The target is a NUDIX domain-containing protein from Shimazuella.

Target sequence: MPYTICLIRRNRKVLLINKEKPTWMGRWNGVGGKIEKGETPKQNILREIQEETTIQLHDVTYKGVVTWSVDHAYMGGMHLFDKELPINFTLQTPFKNKEGIVDWKDYDWVLHRENKGIADTLPHYFPIALKSAQPLNHHFVFEKGVITKYVTKIYDGMDS

Starting binder sequence: SKKDEEDKKEEKEFLEYFEKRLKEIEKKYGSDPEELLKYIDSLLVGISLMIEAYDFDFTPIYEEAKKLKEKVKKRKAAQ

The predicted pose of the binder on its target:
Amino acid sequence: MPYTICLIRRNRKVLLINKEKPTWMGRWNGVGGKIEKGETPKQNILREIQEETTIQLHDVTYKGVVTWSVDHAYMGGMHLFDKELPINFTLQTPFKNKEGIVDWKDYDWVLHRENKGIADTLPHYFPIALKSAQPLNHHFVFEKGVITKYVTKIYDGMDS
Amino acid sequence: SKKDEEDKKEEKEFLEYFEKRLKEIEKKYGSDPEELLKYIDSLLVGISLMIEAYDFDFTPIYEEAKKLKEKVKKRKAAQ
């Protein structure tokens, strides 16, 4: 999987980015990026977090993968990480970087059923990923433009 | 490099898949705007997920699919 994403959380807020590419449709998603040659997924996500937010982290928790199929075609996925910051951590948002706009979003805003401003899968896997003690494969089935199925399995593919 | 060439090959293959799929759904569902809109939405989701997973620049095919969607919506509204 060539991509990573991290749920950076503090005091029941998650740090999201709205990338300024036209095809992203103005949707908010977790901080992350494409894995570069010679990087492990963990090395990649630590670098992407620093580049996109200036936050310097030494470690993050692996939560597994998010994967998709669309009209019976497997479309790949991404590595999922998690990091809870201390309650006294400060980072003033919103702010703009090269990629787009970074902002703290409330858990309630993320989980709102009618939220059209967030990546389609994130509200579904967010609460499950936070509660799980083990890495999961969060698999989504899309049919005719909507999610019709969400299943999870224990994921044992990453050891670093 | 060889890795860059493999990435460009994969990008081209997915682009060709989406282009072919757009033509197929218009041909098959062109007389049924409600159903056609659903398959256009599915294509847009697929393109967006591939951008997310691979960071490919599929802006031209994405905009083409969006233009078709708007054309079909106008056609449906005129009924």

All structures and binding effects described here are computed estimates that await experimental testing.

## Round 1

Q: Binder Glu35 forms a salt bridge with target Lys144, Asp41 grazes Gly145, Met50 rests on Met75, and Phe58 has no steady partner. What does Glu35Pro + Asp41Val + Met50Arg + Phe58Met do?

A: Predicted binding is greatly reduced, and no reliable pose emerges. Proline may disturb helix 2, or arginine may suit the nonpolar contact poorly.

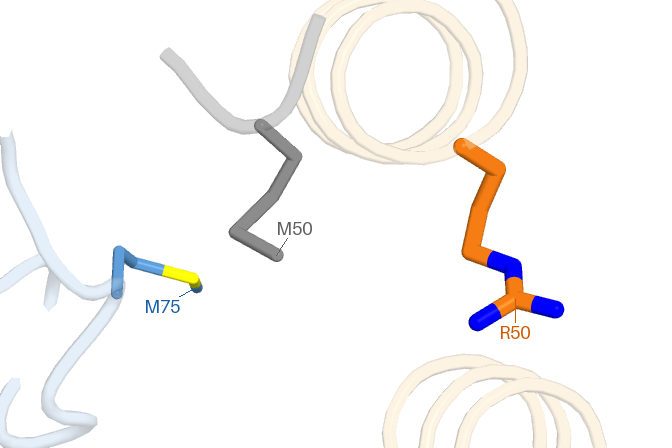
Met50Arg overlaid on the parent pose near target Met75, with the old side chain gray, the new orange and target residues blue. Throughout, dashed lines are the polar contacts of just the one model drawn; the text follows the consensus of the predictions, so the two can differ.

## Round 2

Q: Binder Ala53, in helix 2, touches target Trp68. How does Ala53Met fare?

A: It comes out ahead in the prediction and becomes the parent sequence. Met53 keeps target Trp68 and reaches Pro2, Tyr3 and Gly77, probably filling space that alanine leaves empty.

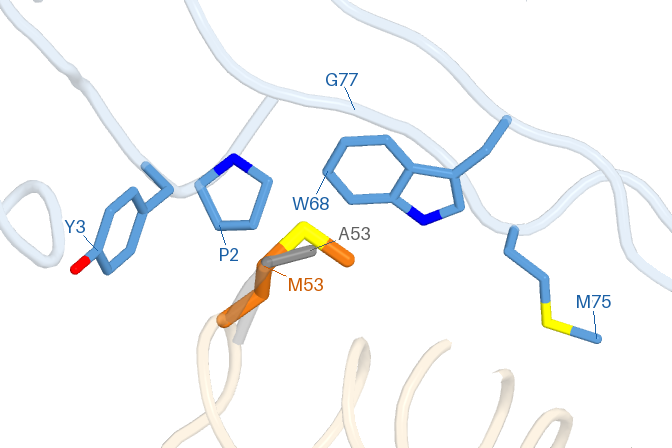
Ala53Met among target Pro2, Tyr3, Trp68 and Gly77.

## Round 3

Q: Binder Arg21 brushes target Asp71, Leu49 leans on Trp68, and Tyr62 and, faintly, Ile51 meet Trp24. What follows from Arg21Val + Leu49Glu + Ile51Val + Tyr62Phe?

A: A large predicted loss follows, with the binder's placement uncertain. Burying a charge against target Trp68 is a plausible cause, though no swap is isolated.

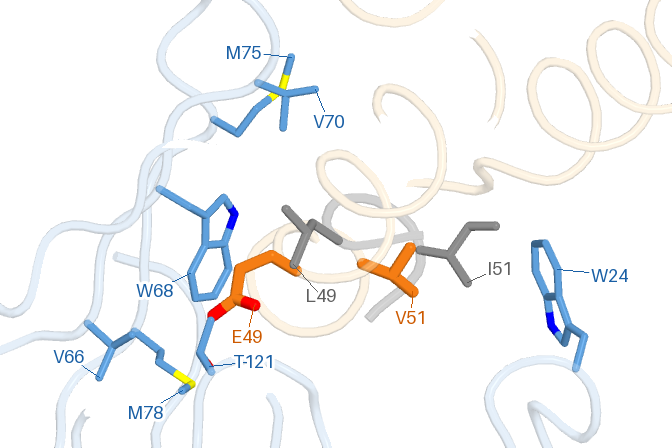
Leu49Glu + Ile51Val overlaid on the parent pose near target Trp24 and Trp68.

## Round 4

Q: Binder Lys23 has no steady partner, Asp41 skims target Gly145, Met50 meets Met75, and Met53 covers the Trp68 patch. What about Lys23Glu + Asp41Ser + Met50Leu + Met53Ala?

A: The calculation strongly disfavors it and finds no dependable pose. Shortening both methionines may remove nonpolar packing.

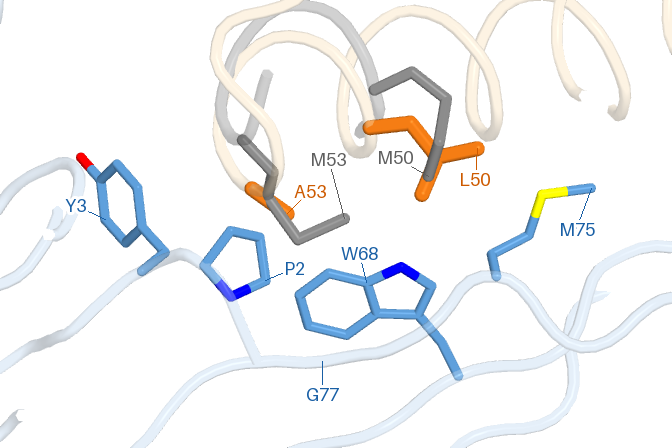
Met50Leu + Met53Ala overlaid on the parent pose near target Tyr3, Trp68 and Met75.

## Round 5

Q: Asp4, in the binder's opening loop, forms a salt bridge with target Lys37. What does Asp4Asn do?

A: Predicted binding is improved, and the swap joins the parent sequence. Asn4 has no lasting contact and binder Met53 loses target Pro2, so the contacts do not explain the gain.

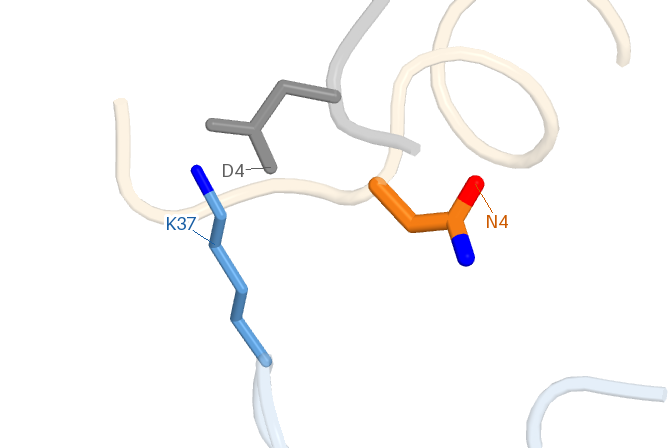
Asp4Asn beside target Lys37.

## Round 6

Q: Binder Lys3 grazes target Lys37, Glu35 pairs with Lys144, and Leu49 touches Trp68. Binder Glu52 lies against target Tyr3 and Trp24 and hydrogen-bonds to Asn29. How does Lys3Gln + Glu35Gln + Leu49Arg + Glu52Gln perform?

A: It underperforms badly in silico. Binder Arg49 keeps target Trp68 and adds a salt bridge to Asp120, but Gln3 loses contact, Gln35 only hydrogen-bonds to Lys144, and Gln52 retains just Tyr3. Those losses may outweigh the new charge pair.

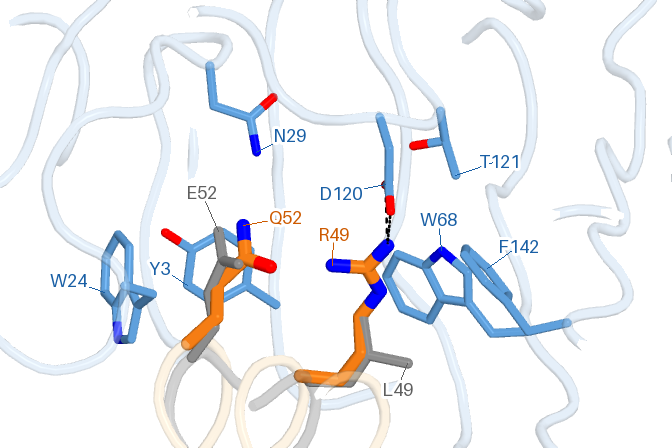
Leu49Arg + Glu52Gln near target Tyr3, Trp24, Trp68 and Asp120.

## Round 7

Q: Binder Lys3 only just reaches target Lys37. What happens with Lys3Met?

A: It comes out behind in the prediction. Met3 finds no steady partner, but so small a contact change explains little.

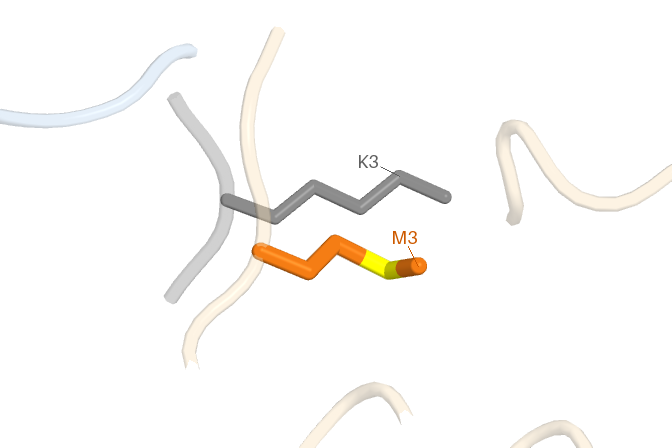
Lys3Met, with no target residue close enough to draw.

## Round 8

Q: Binder Met53 nestles against target Tyr3, Trp68 and Gly77. What does Met53Ala do alone?

A: Predicted binding is reduced. Ala53 keeps target Trp68 and Gly77 but misses Tyr3, and binder Tyr39 loses target Asp71. Methionine's reach seems to matter.

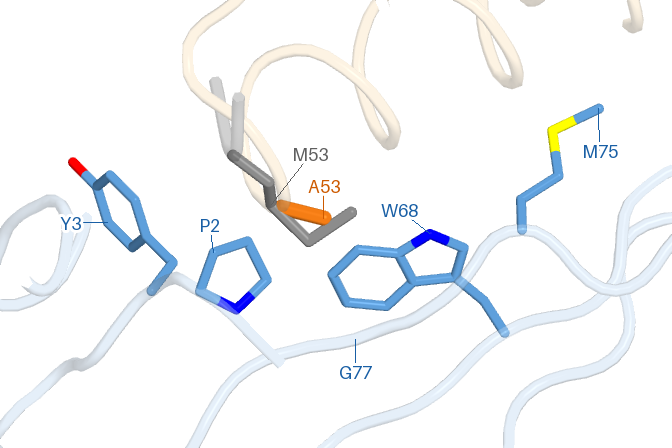
Met53Ala beside target Tyr3, Trp68 and Gly77.

## Round 9

Q: Binder Pro33 has no regular contact, Tyr39 meets target Asp71 and Lys144, Glu52 engages Tyr3, Trp24 and Asn29, and Met53 covers the Trp68 patch. What comes of Pro33Ala + Tyr39Gln + Glu52Gln + Met53Ala?

A: The predicted loss is large, leaving no trustworthy pose. Contacts toward both ends of helix 2 probably weaken together.

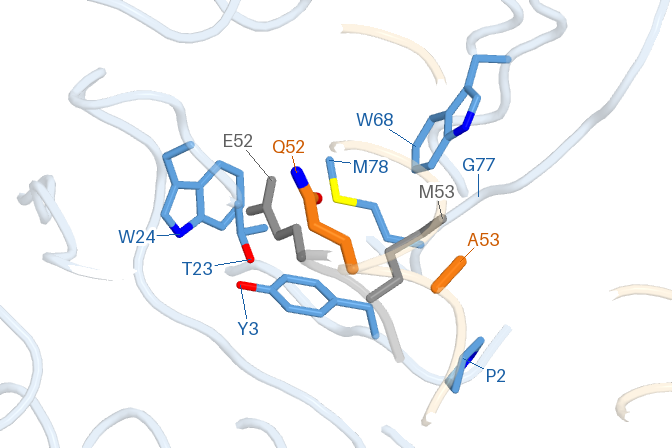
Glu52Gln + Met53Ala near target Tyr3, Trp24 and Trp68.

## Round 10

Q: Binder Lys2 brushes target Lys37, Asp41 skims Gly145, and Gly46 grazes Val70 and Met75. Binder Tyr54 rests on target Pro2, with a backbone hydrogen bond to Lys34. How does Lys2Glu + Asp41Leu + Gly46Phe + Tyr54Gln fare?

A: It falls far behind in the prediction and cannot be placed reliably. Phenylalanine may crowd the interface, and glutamine lacks tyrosine's ring for packing against proline.

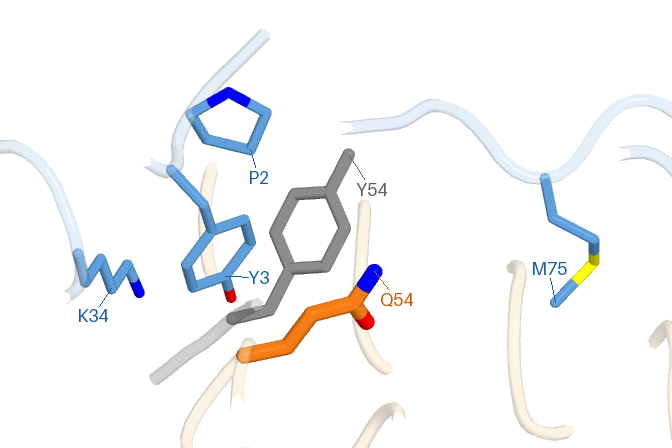
Tyr54Gln near target Pro2, Tyr3 and Lys34.

## Round 11

Q: Binder Asp7 grazes target Pro2, Glu26 has no steady partner, Lys38 lies along Lys144, and Val45 meets Phe142 and Gly145. What about Asp7Glu + Glu26Gln + Lys38Gly + Val45Ile?

A: The calculation favors it, and all four swaps enter the parent sequence. Gly38 forms a backbone-to-backbone hydrogen bond with target Gly145, Ile45 keeps valine's partners, and Glu7 and Gln26 lack steady contacts. Binder Glu35 gains packing against target Lys144, and Leu49 against Met75, which binder Tyr17 leaves. Glycine may allow a closer approach while isoleucine adds nonpolar surface, but their effects cannot be separated.

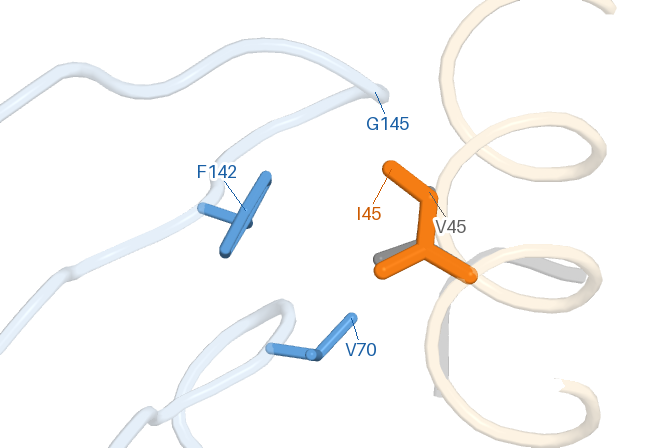
Val45Ile beside target Val70, Phe142 and Gly145.

## Round 12

Q: Binder Phe14 skims target Tyr74 and Met75, Tyr17 touches Ala73, Leu49 presses on Trp68 and Met75, and Glu52 brushes Tyr3 and Lys21. What does Phe14Leu + Tyr17Phe + Leu49Asn + Glu52Ile do?

A: Predicted binding is sharply reduced, and the pose is uncertain. Polar asparagine may suit the target's Trp68 surface poorly, as glutamate and arginine seem to.

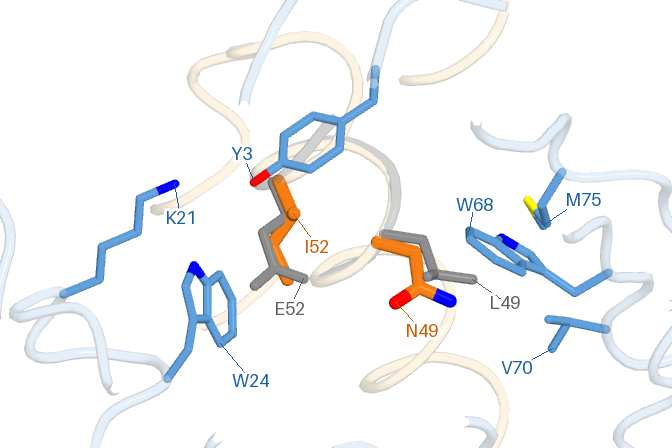
Leu49Asn + Glu52Ile overlaid on the parent pose near target Tyr3, Trp68 and Met75.

## Round 13

Q: Binder Tyr17 contacts target Ala73, Phe18 meets Met75, Ile51 touches Trp24, and Tyr54 engages Pro2 and Lys34. How does Tyr17Ile + Phe18Tyr + Ile51Gln + Tyr54Ile perform?

A: It underperforms heavily in silico, without a dependable pose. Added polarity and lost rings may both spoil the packing.

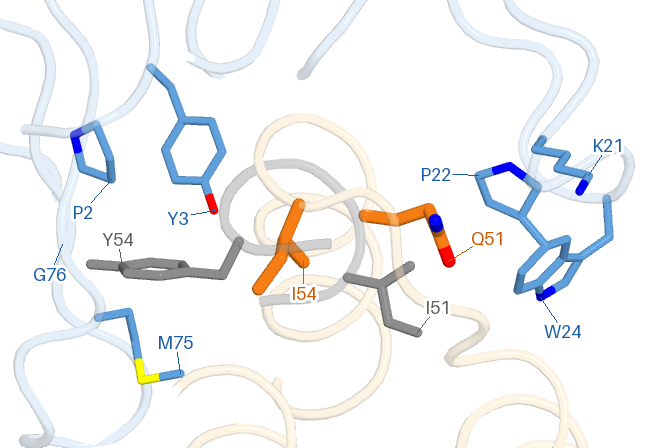
Ile51Gln + Tyr54Ile near target Pro2, Trp24 and Met75.

## Round 14

Q: Binder Ser42, in helix 2, hydrogen-bonds to target Asp71 and the backbone of Lys144 and Gly145. What follows from Ser42His?

A: This single swap brings a large predicted loss, and no convincing pose remains. Histidine is probably too bulky for the polar niche that holds serine's hydroxyl.

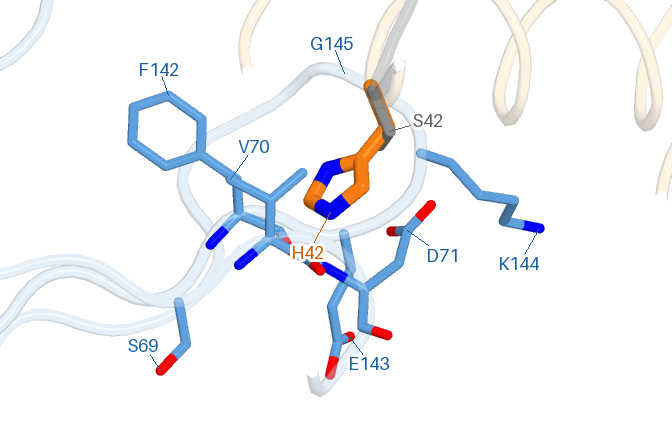
Ser42His overlaid on the parent pose near target Asp71, Lys144 and Gly145.

## Round 15

Q: Binder Met53 now touches target Tyr3 and Trp68. How does Met53Ala fare in this parent sequence?

A: It is strongly disfavored by the calculation. Ala53 touches only target Pro2. Binder Ser48 loses target Trp24 and Leu49 loses Met75, while Tyr17 regains Met75 and Glu52 hydrogen-bonds to Trp24. These scattered changes suggest that methionine helps seat the whole helix.

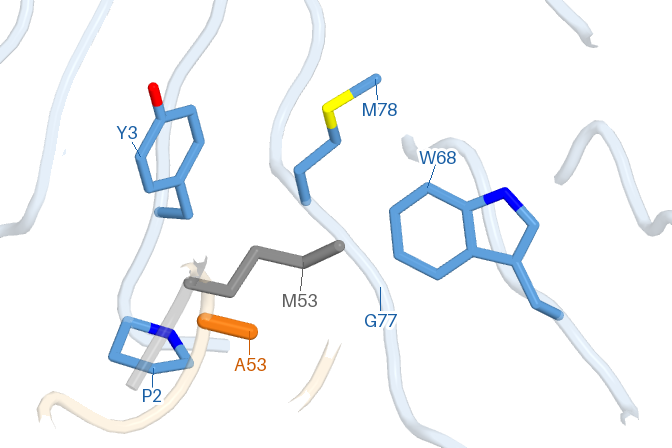
Met53Ala near target Pro2, Tyr3 and Trp68.

## Round 16

Q: Binder Phe14, in helix 1, lightly contacts target Tyr74 and Met75. What does Phe14Met do?

A: Predicted binding is essentially unchanged, so the parent sequence stays. Met14 has no steady partner, and binder Ser48 loses target Trp24. Phenylalanine's faint contact apparently contributes little.

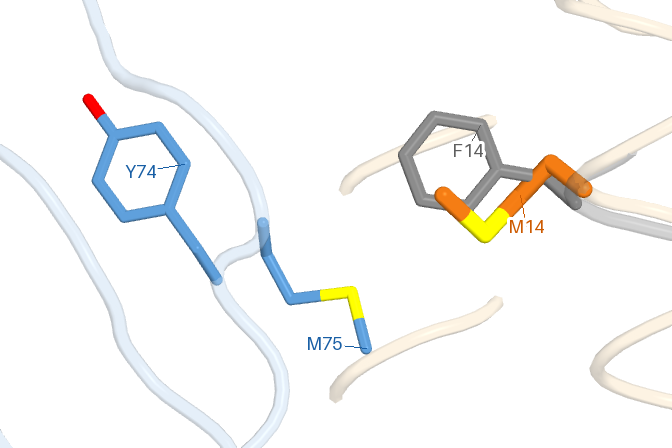
Phe14Met beside target Tyr74 and Met75.

## Round 17

Q: Binder Phe14 skims target Tyr74 and Met75, Ile45 meets Phe142 and Gly145, Ser48 touches Trp24, and Glu52 grazes Tyr3 and Lys21. What comes of Phe14Met + Ile45Asp + Ser48Asp + Glu52Ala?

A: It comes out far behind in the prediction, with no reliable placement. Since Phe14Met alone is neutral, suspicion falls on the others, especially the aspartates, whose charges are costly to bury against aromatic rings.

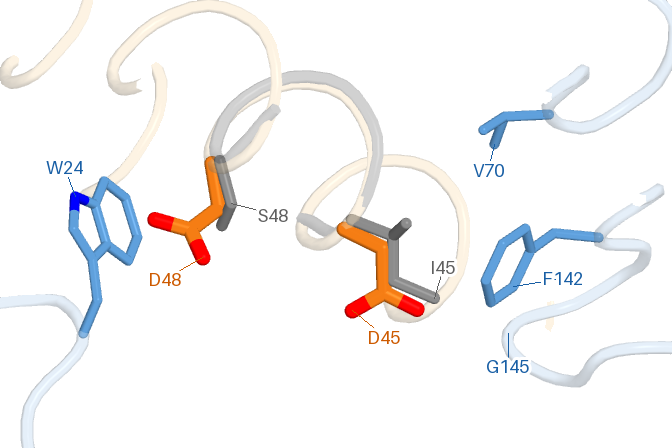
Ile45Asp + Ser48Asp overlaid on the parent pose near target Trp24 and Phe142.

## Round 18

Q: Binder Gly38 shares a backbone hydrogen bond with target Gly145. What happens with Gly38Tyr?

A: Predicted binding is greatly reduced, and the pose becomes doubtful. Flexible lysine fits here in earlier designs, so the trouble is probably tyrosine's rigid bulk beside the target loop.

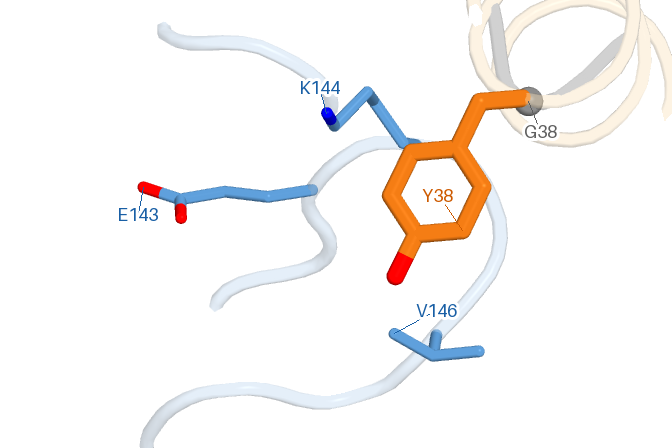
Gly38Tyr overlaid on the parent pose near target Glu143, Lys144 and Val146.

## Round 19

Q: Binder Lys2 and Glu19 lack steady partners, Phe14 brushes target Tyr74 and Met75, and Asp41 grazes Gly145. How does Lys2Glu + Phe14Trp + Glu19Lys + Asp41Asn perform?

A: It outperforms the parent sequence in silico, and all four swaps are kept. Trp14 settles against target Met75, Asn41 still only grazes Gly145, and Glu2 and Lys19 remain without partners. The larger ring may explain the gain, though it is not tested alone.

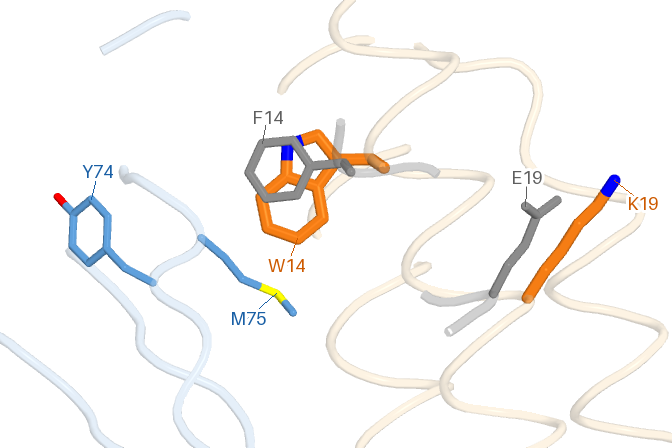
Phe14Trp + Glu19Lys, with target Tyr74 and Met75.

## The final design

Round 19 gives the best design, far ahead of the start in the prediction. It carries Lys2Glu + Asp4Asn + Asp7Glu + Phe14Trp + Glu19Lys + Glu26Gln + Lys38Gly + Asp41Asn + Val45Ile + Ala53Met.

Final binder sequence: SEKNEEEKKEEKEWLEYFKKRLKEIQKKYGSDPEELLGYINSLLIGISLMIEMYDFDFTPIYEEAKKLKEKVKKRKAAQ

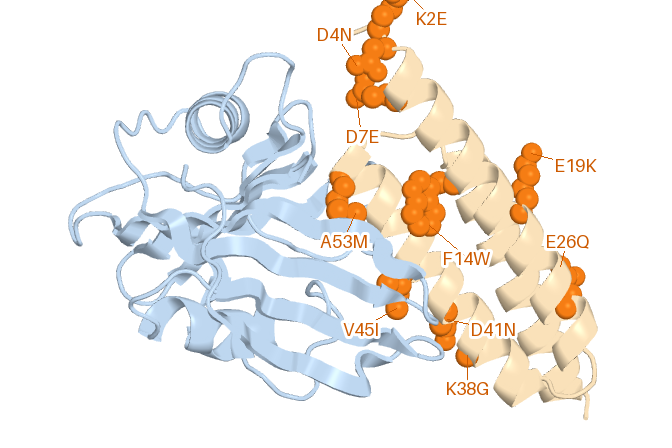
The final complex, with the target pale blue, the binder pale orange and side chains that differ from the start as orange spheres.

The predictions favor a binder whose helix 2 lays nonpolar side chains on the target's aromatic surface: Ile45 on target Phe142, Leu49 on Trp24 and Trp68, and a long Met53 on Tyr3 and Trp68. Binder Trp14, Phe18 and Met50 gather around target Met75. At the target's Lys144 and Gly145 loop, they favor a small Gly38 and a hydrogen-bonding Ser42, with binder Glu35 supplying a salt bridge.

Single swaps argue most directly against shortening binder Met53 to alanine or placing bulky rings at positions 38 and 42. Charged or polar replacements at binder positions 45, 49 and 50, and removal of Glu52, also appear disfavored by the calculation, though that evidence comes only from combined swaps.